User: The target is large ribosomal subunit protein uL18 from Coxiella burnetii. Where does this minibinder sit on it?

Target sequence: MDKQEKRIRRARRTRAKIKELGAVRLCVHRSLNHIYAQLISPRDSKVLVCASTLEKEVRSQIKHGGNIQAATAIGKLIAQRAKKAGVTKVAFDRSGYKYHGRVRALAEAVREGGIEF

Starting binder: SEEEERADALMELIVEIFGDEEARAFAQMYMMLKEMGMDEESRREFLRDMKEMYEERARRRQQ

Predicted starting complex, target first:
């Protein structure tokens, strides 16, 4: 079983568990140059808030969107927006990525911003 | 702009092809980011990332 198949299997198990609980999902994706975070409603799959290194405001403050510092900045931003939207508790959906590097840095910043998961 | 319209059309196509929750969430995020003042370079980078994710997904189906 290769690396991609293990990731997909992990993602399926996590998403099934989240749907069973009916929780708002904090979903994270990353590329070489950018990081994306979004809160997704469990009922209608609507995106409640998002944050990304592609935002004009973020781009003006961060030269490179693909590093640990950028991940931390996005974590703080999505946590701030989550609280403004009335969301203080989420299920963290790392989209099958391992919990290290940029994904971990974002998650830790989200917790520091007061979001429980 | 014509380039912006093409980008919007590509996002709609990706959602139709995949038809899953993740693709629809990305399309919604694109529209939200666009309203926040995403410049033309940022739109191109977003679409490139989406295209790479789409191509990676297609490669995995061959395995």
């Amino acid at each position: 079983m290769d690396k991609q198949e293990k990731r997909i299997r992990r993602a399926r198990r996590t998403r099934a568990k989240i749907k069973e609980l009916g929780a708002v999902r904090l979903c994270v994706h990353r590329s070489l140059n950018h990081i994306y975070a979004q809160l997704i409603s469990p009922r209608d799959s609507k995106v409640l808030v998002c944050a990304s290194t592609l935002e004009k405001e973020v781009r003006s403050q961060i030269k490179h969107g693909g590093n640990i510092q950028a991940a931390t900045a996005i974590g703080k931003l999505i946590a701030q927006r989550a609280k403004k939207a009335g969301v203080t508790k989420v299920a963290f959906d790392r989209s099958g990525y391992k919990y290290h590097g940029r994904v971990r840095a974002l998650a830790e910043a989200v917790r520091e911003g007061g979001i429980e998961f | 702009s014509e380039e912006e319209e093409r980008a919007d059309a590509l996002m709609e196509l990706i959602v139709e092809i995949f038809g899953d929750e993740e693709a629809r969430a990305f399309a919604q995020m694109y529209m939200m980011l666009k309203e926040m003042g995403m410049d033309e370079e940022s739109r191109r980078e977003f679409l490139r990332d989406m295209k790479e994710m789409y191509e990676e997904r297609a490669r995995r189906r061959q395995q």

Reply: Its second and third helices lie across the target's strands and adjoining loops, around target His29, Tyr36, Val47 and Leu54. All structures and outcomes here come from computational prediction, with nothing measured in the laboratory. Each variant is compared with the baseline, the best design so far.

User: Binder Met38, in a loop, only grazes target Leu54. What does Met38→Val do?

Reply: It is predicted to strengthen binding and becomes the baseline. Valine rests against target Leu54, suggesting that a compact, branched side chain fits here better than flexible methionine, although binder Glu22 and Leu33 lose some contacts.

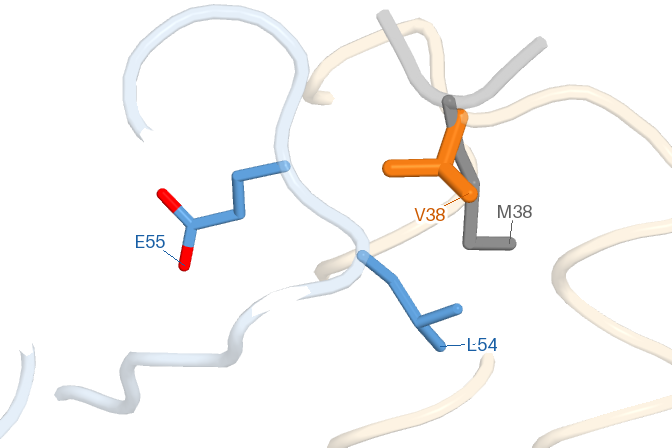
Met38→Val beside target Leu54 and Glu55, with the old side chain gray, the new one orange and target residues blue. Only one of the repeated predictions is pictured each time, with dashes for its possible hydrogen bonds; only those that persist from model to model count as bonds in the text.

User: Binder Met36 in helix 2 touches target Glu55, and binder Glu45 in helix 3 hydrogen-bonds to target His34. What about Met36→Ile with Glu45→His?

Reply: Predicted binding is far weaker, so both are discarded. The binder cannot be placed reliably, leaving no contacts to show which substitution is responsible.

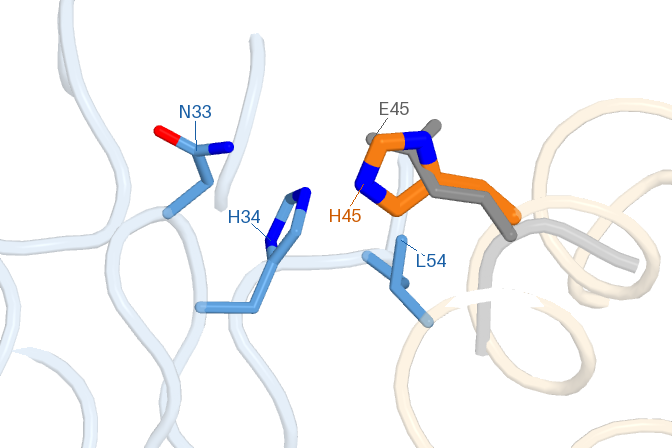
Glu45→His near target Asn33, His34 and Leu54.

User: In helix 3, binder Asp49 nestles against target Ser31 and Tyr36, hydrogen-bonding to both. How does Asp49→Asn fare?

Reply: It is predicted to bind worse, and aspartate stays. Asparagine keeps only the bond to target Tyr36, while binder Met53 loses target His29. A carboxylate probably accepts bonds from these hydroxyls better than a similarly sized amide.

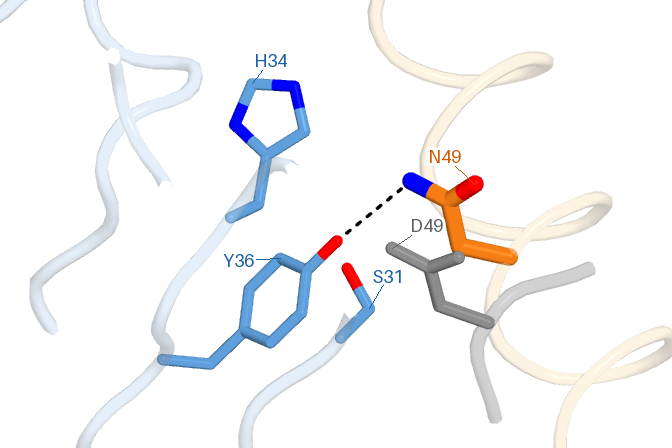
Asp49→Asn with target Ser31, His34 and Tyr36.

User: Suppose binder Val38, lying against target Leu54, is enlarged by Val38→Trp?

Reply: Predicted binding is about the same, so valine remains. Tryptophan merely brushes target Leu54. Elsewhere, gains such as a salt bridge from binder Glu22 to target Arg7 may offset that and the contact binder Met53 loses with target His29.

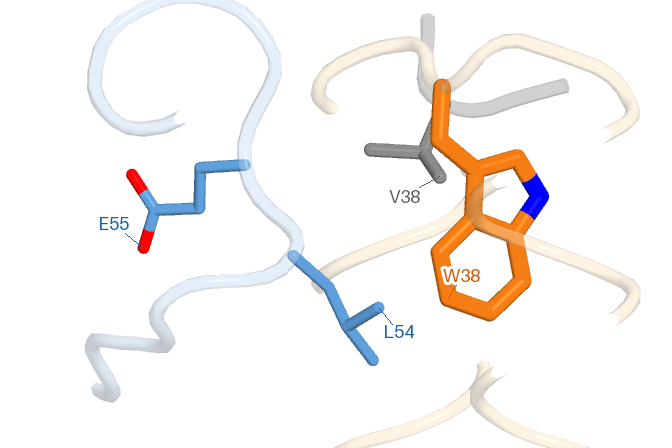
Val38→Trp beside target Leu54 and Glu55.

User: Along binder helix 2, Glu21 hydrogen-bonds to target Ser45, Glu22 grazes target His29, and Leu33 skims target Ser52, Leu54 and Glu55. What of Glu21→Ala, Glu22→Lys and Leu33→Asp together?

Reply: They are predicted to diminish binding greatly and are dropped. No dependable bound arrangement emerges. Removing a hydrogen bond, reversing a charge or putting an acid near target Glu55 could each contribute.

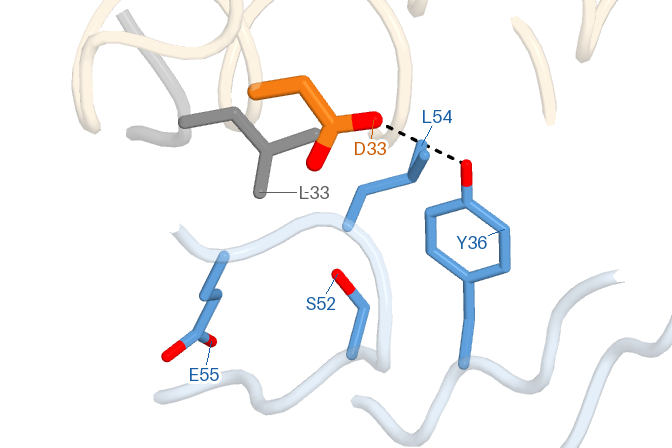
Leu33→Asp near target Tyr36, Ser52, Leu54 and Glu55.

User: Binder Met29 contacts target Tyr36, Gln38 and Cys50, and binder Met32 covers target Val47, Val49 and Cys50. From helix 3, binder Phe46 meets target Tyr36 and Leu54. What happens with Met29→Thr, Met32→Tyr and Phe46→Val?

Reply: Predicted binding is sharply reduced, and the baseline stands. Threonine touches target Tyr36 and hydrogen-bonds to Gln38, tyrosine retains only target Cys50, and valine scarcely reaches its partners. Binder Glu21 and Val38 also lose contacts. Thinner hydrophobic packing is a likely cause, though no single substitution can be blamed.

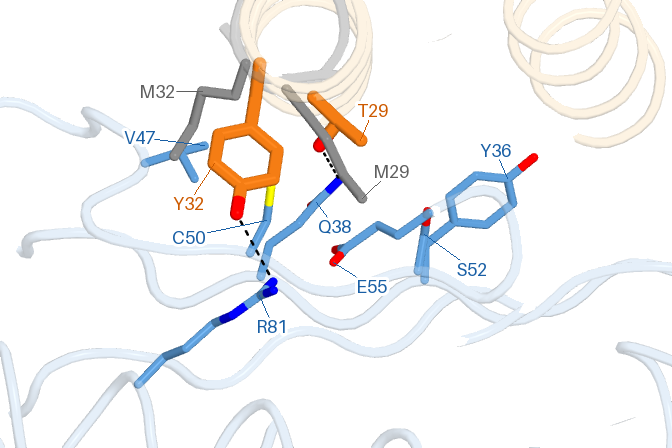
Met29→Thr and Met32→Tyr among target Tyr36, Gln38, Val47 and Cys50.

User: In the binder, Leu10 of helix 1 has no lasting target contact, Phe26 leans on target His29, and Ser42 grazes target Leu54. What about Leu10→Met, Phe26→Leu and Ser42→Gly?

Reply: Predicted binding is essentially unchanged, and none is kept. Methionine also lacks a steady partner, leucine brushes target His29 and Gln38, and glycine skims target Leu54 and Arg59. A hydrogen bond gained between binder Glu22 and target His29 may compensate for the lighter packing.

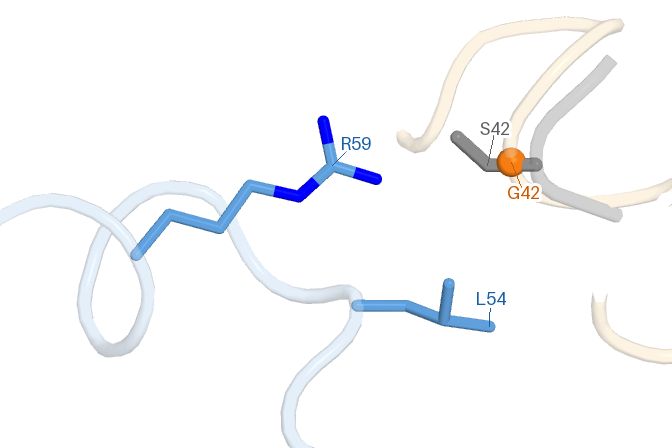
Ser42→Gly near target Leu54 and Arg59.

User: In binder helix 3, Met53 touches target His29, while Tyr54 has no consistent target partner. What do Met53→Phe and Tyr54→Met do?

Reply: The pair is predicted to boost binding, and both join the baseline. Phenylalanine spreads across target His29, Arg30, Ser31 and Tyr36, and binder Glu22 gains a hydrogen bond to target His29. Since binder Met54 makes no steady contact, the broad ring is the likelier contributor, but its effect is not isolated.

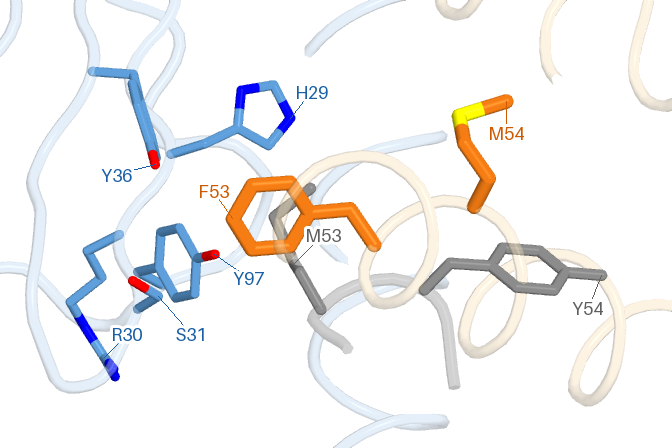
Met53→Phe and Tyr54→Met with target His29, Arg30, Ser31 and Tyr36.

User: Binder Ala25 in helix 2 makes a backbone hydrogen bond to target Gln38. What if Ala25→Asn accompanies Phe53→Met, replacing that ring?

Reply: Predicted binding holds about level, so the baseline stays. Asparagine keeps the backbone bond, reaches target Ile40 and Val47, and bonds to the backbone of target Ser45. Methionine retains only target His29. A gain and a loss may be cancelling.

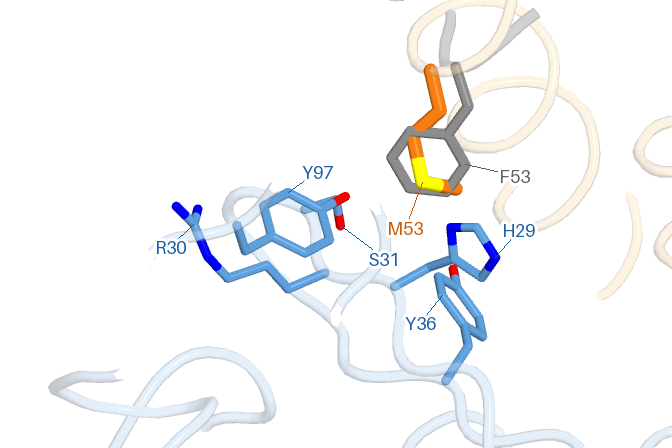
Phe53→Met with target His29, Arg30, Ser31 and Tyr36.

User: And Phe26→Leu alone, where the binder's ring meets target His29?

Reply: There is little change in predicted binding, and phenylalanine is retained. Leucine also rests on target His29, now joined by binder Glu22, so aromaticity seems unnecessary here.

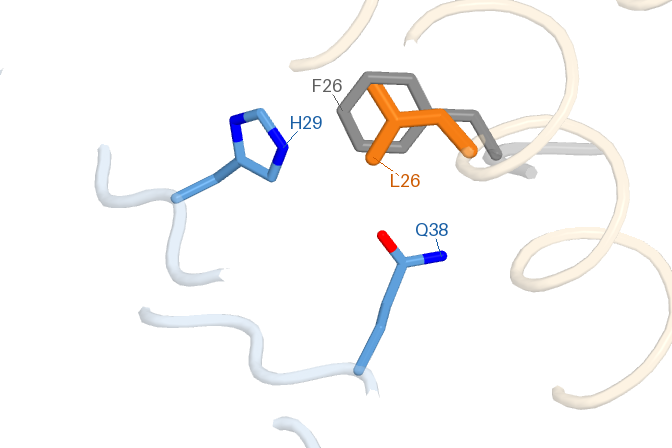
Phe26→Leu beside target His29 and Gln38.

User: Binder Glu45 now hydrogen-bonds to target His34, touches target Leu54 and forms a salt bridge with target Arg59. What does Glu45→Asp do?

Reply: The variant is predicted to bind about as well and is not adopted. The shorter acid gives up those interactions and just grazes target Tyr36. The contacts do not explain this tolerance.

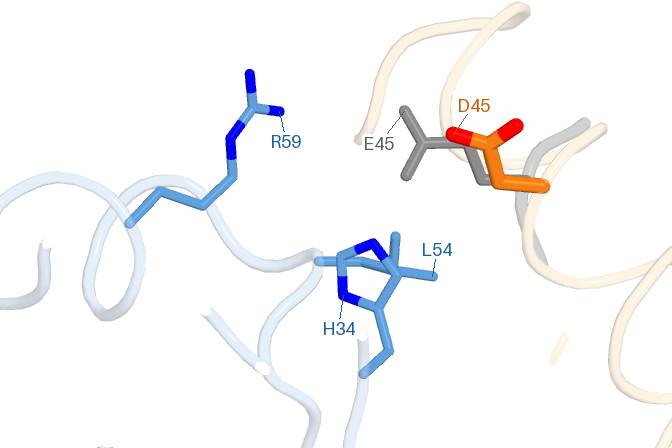
Glu45→Asp near target His34, Leu54 and Arg59.

User: Binder Glu22 pairs with target Arg15 and hydrogen-bonds to target His29, while binder Leu33 still skims the target around Leu54. How about Glu22→Thr with Leu33→Ser?

Reply: Together they are predicted to weaken binding, so neither stays. Threonine hardly reaches target His29, and serine has no stable contact. Target Arg59 switches from binder Glu45 to binder Asp39. Losing the salt bridge to target Arg15 may matter, as may losing leucine's hydrophobic bulk.

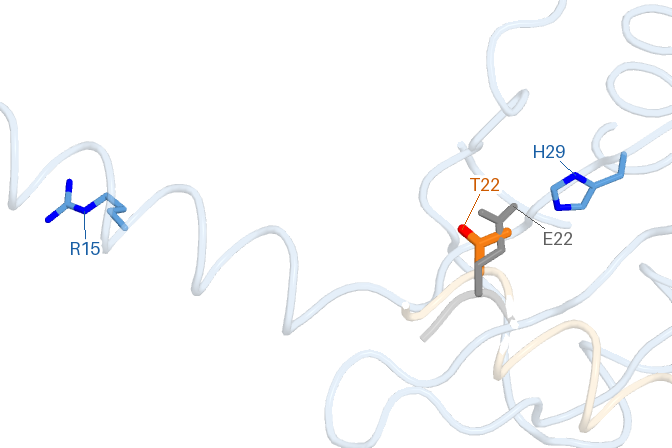
Glu22→Thr beside target Arg15 and His29.

User: What if binder Asp49, bonded to target Ser31 and Tyr36, undergoes Asp49→Leu?

Reply: Predicted binding is much weaker, and aspartate remains. The variant has no trustworthy placement on the target. Leucine's side chain cannot hydrogen-bond, which, alongside the asparagine result, suggests that this polar patch prefers a carboxylate.

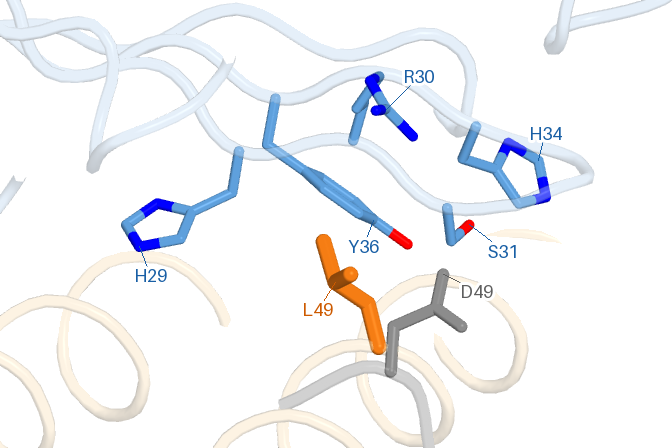
Asp49→Leu laid onto the earlier design's pose, near target Ser31, His34 and Tyr36.

User: Binder Met29 lies against target Tyr36, Gln38 and Cys50, and binder Met36 against target Glu55. What follows from Met29→Ile and Met36→Asn?

Reply: This variant is predicted to bind worse and is set aside. Isoleucine meets target Gln38 and Val47 but loses Tyr36 and Cys50, asparagine finds no steady partner, and binder Ala25 loses its backbone bond. Methionine's reach plausibly helps at one or both positions.

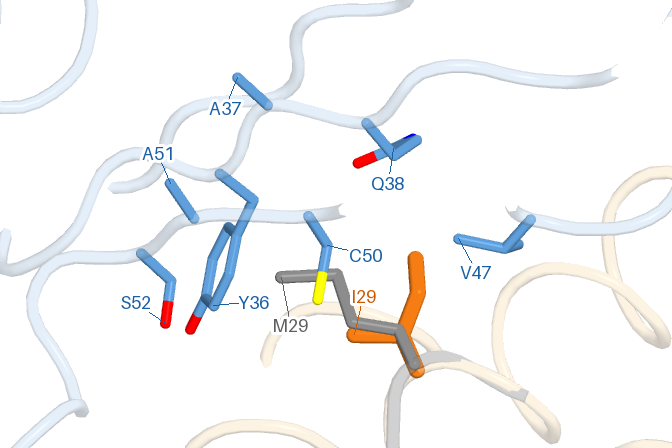
Met29→Ile among target Tyr36, Gln38, Val47 and Cys50.

User: Binder Gln28 lies along target Lys46 and Val47, bonding to the latter's backbone. Binder Glu22 and Phe26 still meet target His29, with Glu22 also paired to target Arg15. What about Glu22→Tyr, Phe26→Leu and Gln28→Phe?

Reply: They are predicted to weaken binding greatly, and none carries forward. Tyrosine bonds to target His29 but cannot form the salt bridge, leucine makes only glancing contact, and phenylalanine keeps the packing without the backbone bond. Because Phe26→Leu is tolerated alone, the lost polar interactions are the likelier cause.

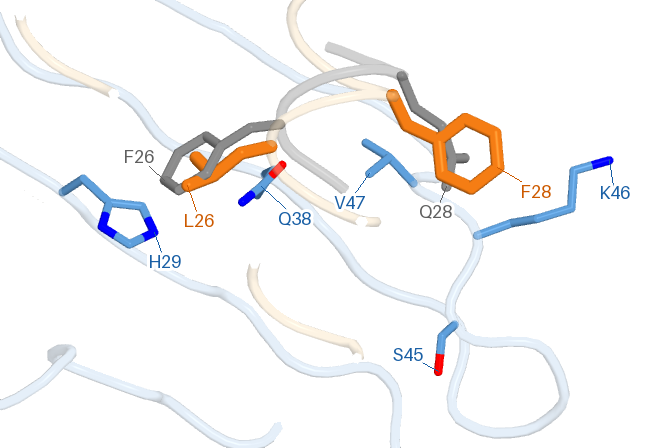
Gln28→Phe and Phe26→Leu with target His29, Gln38, Lys46 and Val47.

User: Binder Phe53 spans target His29, Arg30, Ser31 and Tyr36. A turn away, binder Glu56 touches target Gln4 and pairs with target Arg7. How do Phe53→Asp and Glu56→Met fare?

Reply: Predicted binding is reduced, so the baseline holds. Aspartate takes over the salt bridge to target Arg7, and methionine contacts target Gln4 and Glu5. These apparently fail to replace the ring's packing and the hydrogen bonds lost at binder Glu22 and Ala25.

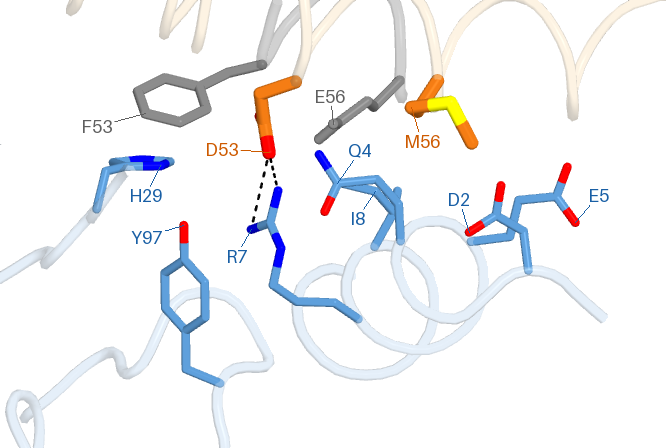
Phe53→Asp and Glu56→Met near target Gln4, Glu5, Arg7 and His29.

User: Binder Ala25 has its backbone bond to target Gln38. Early in binder helix 3, Glu40 has no regular target contact, and Ser42 brushes target Leu54 and Arg59. What about Ala25→Gln, Glu40→Pro and Ser42→Asp?

Reply: Predicted binding is improved, and all three enter the baseline. Glutamine keeps the backbone bond, settles against target Ile40 and Val47, and bonds to the backbone of target Ser45. Aspartate takes over from binder Glu45 in touching target Leu54 and pairing with Arg59. Proline has no steady contact but may suit the start of a helix. Any of these could contribute.

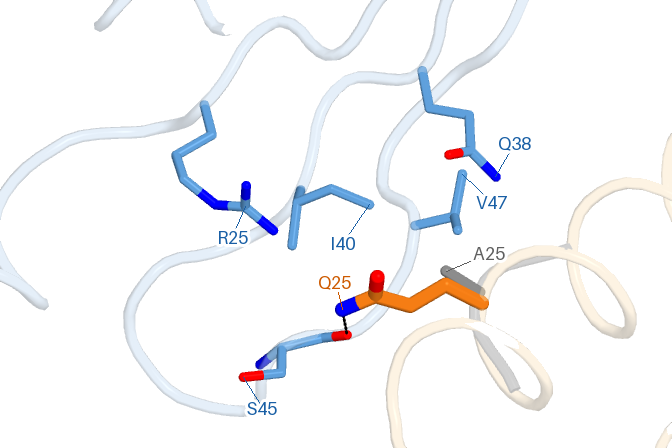
Ala25→Gln among target Arg25, Gln38, Ile40, Ser45 and Val47.

User: Neither binder Glu4 in helix 1 nor Met31 in helix 2 consistently touches the target. What do Glu4→Asp and Met31→Tyr do?

Reply: They leave predicted binding much the same and are not kept. The replacements also lack steady contacts, which probably explains it.

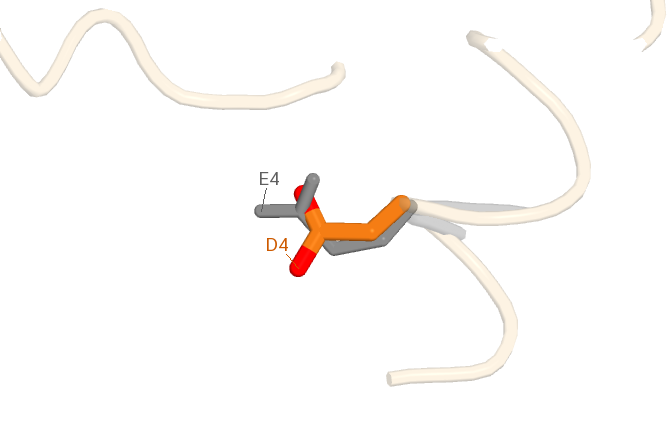
Glu4→Asp, with no target residue close enough to draw.

User: Binder Gln25 engages target Gln38, Ile40, Ser45 and Val47, and binder Phe53 covers the patch around target Ser31. What happens with Gln25→Arg and Phe53→Met?

Reply: The pair is predicted to diminish binding and is rejected. Arginine keeps its neighbors and backbone bond but loses the bond to target Ser45 and brings positive charge near the target's own Arg25. Methionine again touches only target His29. Repulsion and reduced packing may both count.

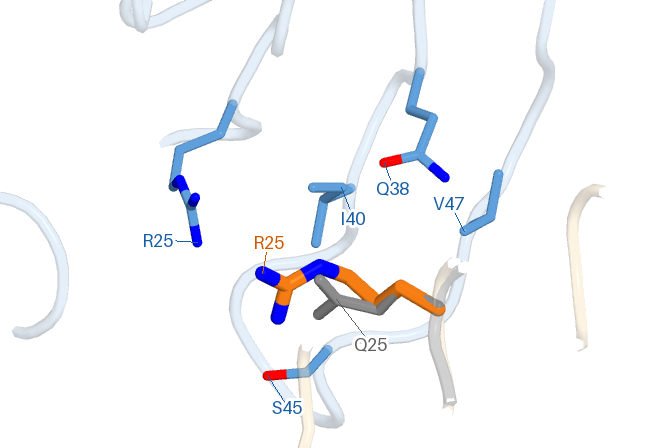
Binder Gln25→Arg among target Arg25, Gln38, Ile40, Ser45 and Val47.

User: Which design is best overall?

Reply: The one carrying Ala25→Gln, Met38→Val, Glu40→Pro, Ser42→Asp, Met53→Phe and Tyr54→Met. It is predicted to bind far better than the start, with a confidently modelled interface.

Final binder: SEEEERADALMELIVEIFGDEEARQFAQMYMMLKEMGVDPEDRREFLRDMKEFMEERARRRQQ

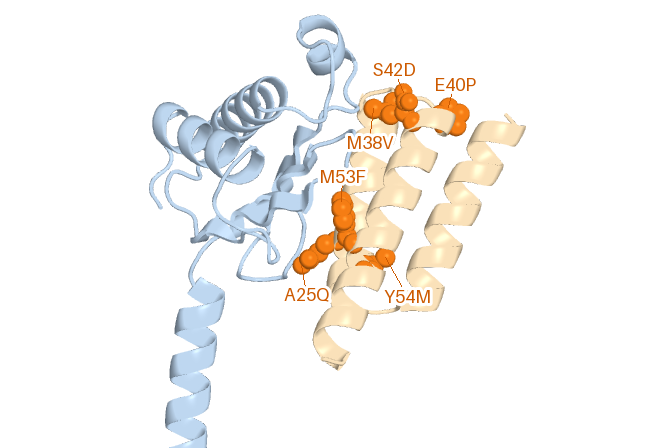
The final complex, with the target pale blue, the binder pale orange and side chains that differ from the start as orange spheres.

User: What does this target want from a binder?

Reply: The predictions favor a hydrophobic center edged by well-matched polar groups. Binder Met29, Met32 and Phe46 supply long or aromatic side chains over target Tyr36, Val47, Cys50 and Leu54. Single substitutions give the clearest support to a carboxylate at binder position 49, facing target Ser31 and Tyr36, and to valine over methionine at binder position 38, where tryptophan is also tolerated.

Combined substitutions suggest an aromatic ring at binder position 53, a neutral amide at 25 reaching the backbone of target Ser45, and an acid at 42 facing target Arg59. Binder position 26 accepts leucine, and 45 accepts aspartate.

The predictions argue against replacing binder Asp49 and, less directly, against shortening the binder's central hydrophobic side chains, giving up its Glu22 or Gln28, making its Leu33 polar, or placing positive charge beside target Arg25.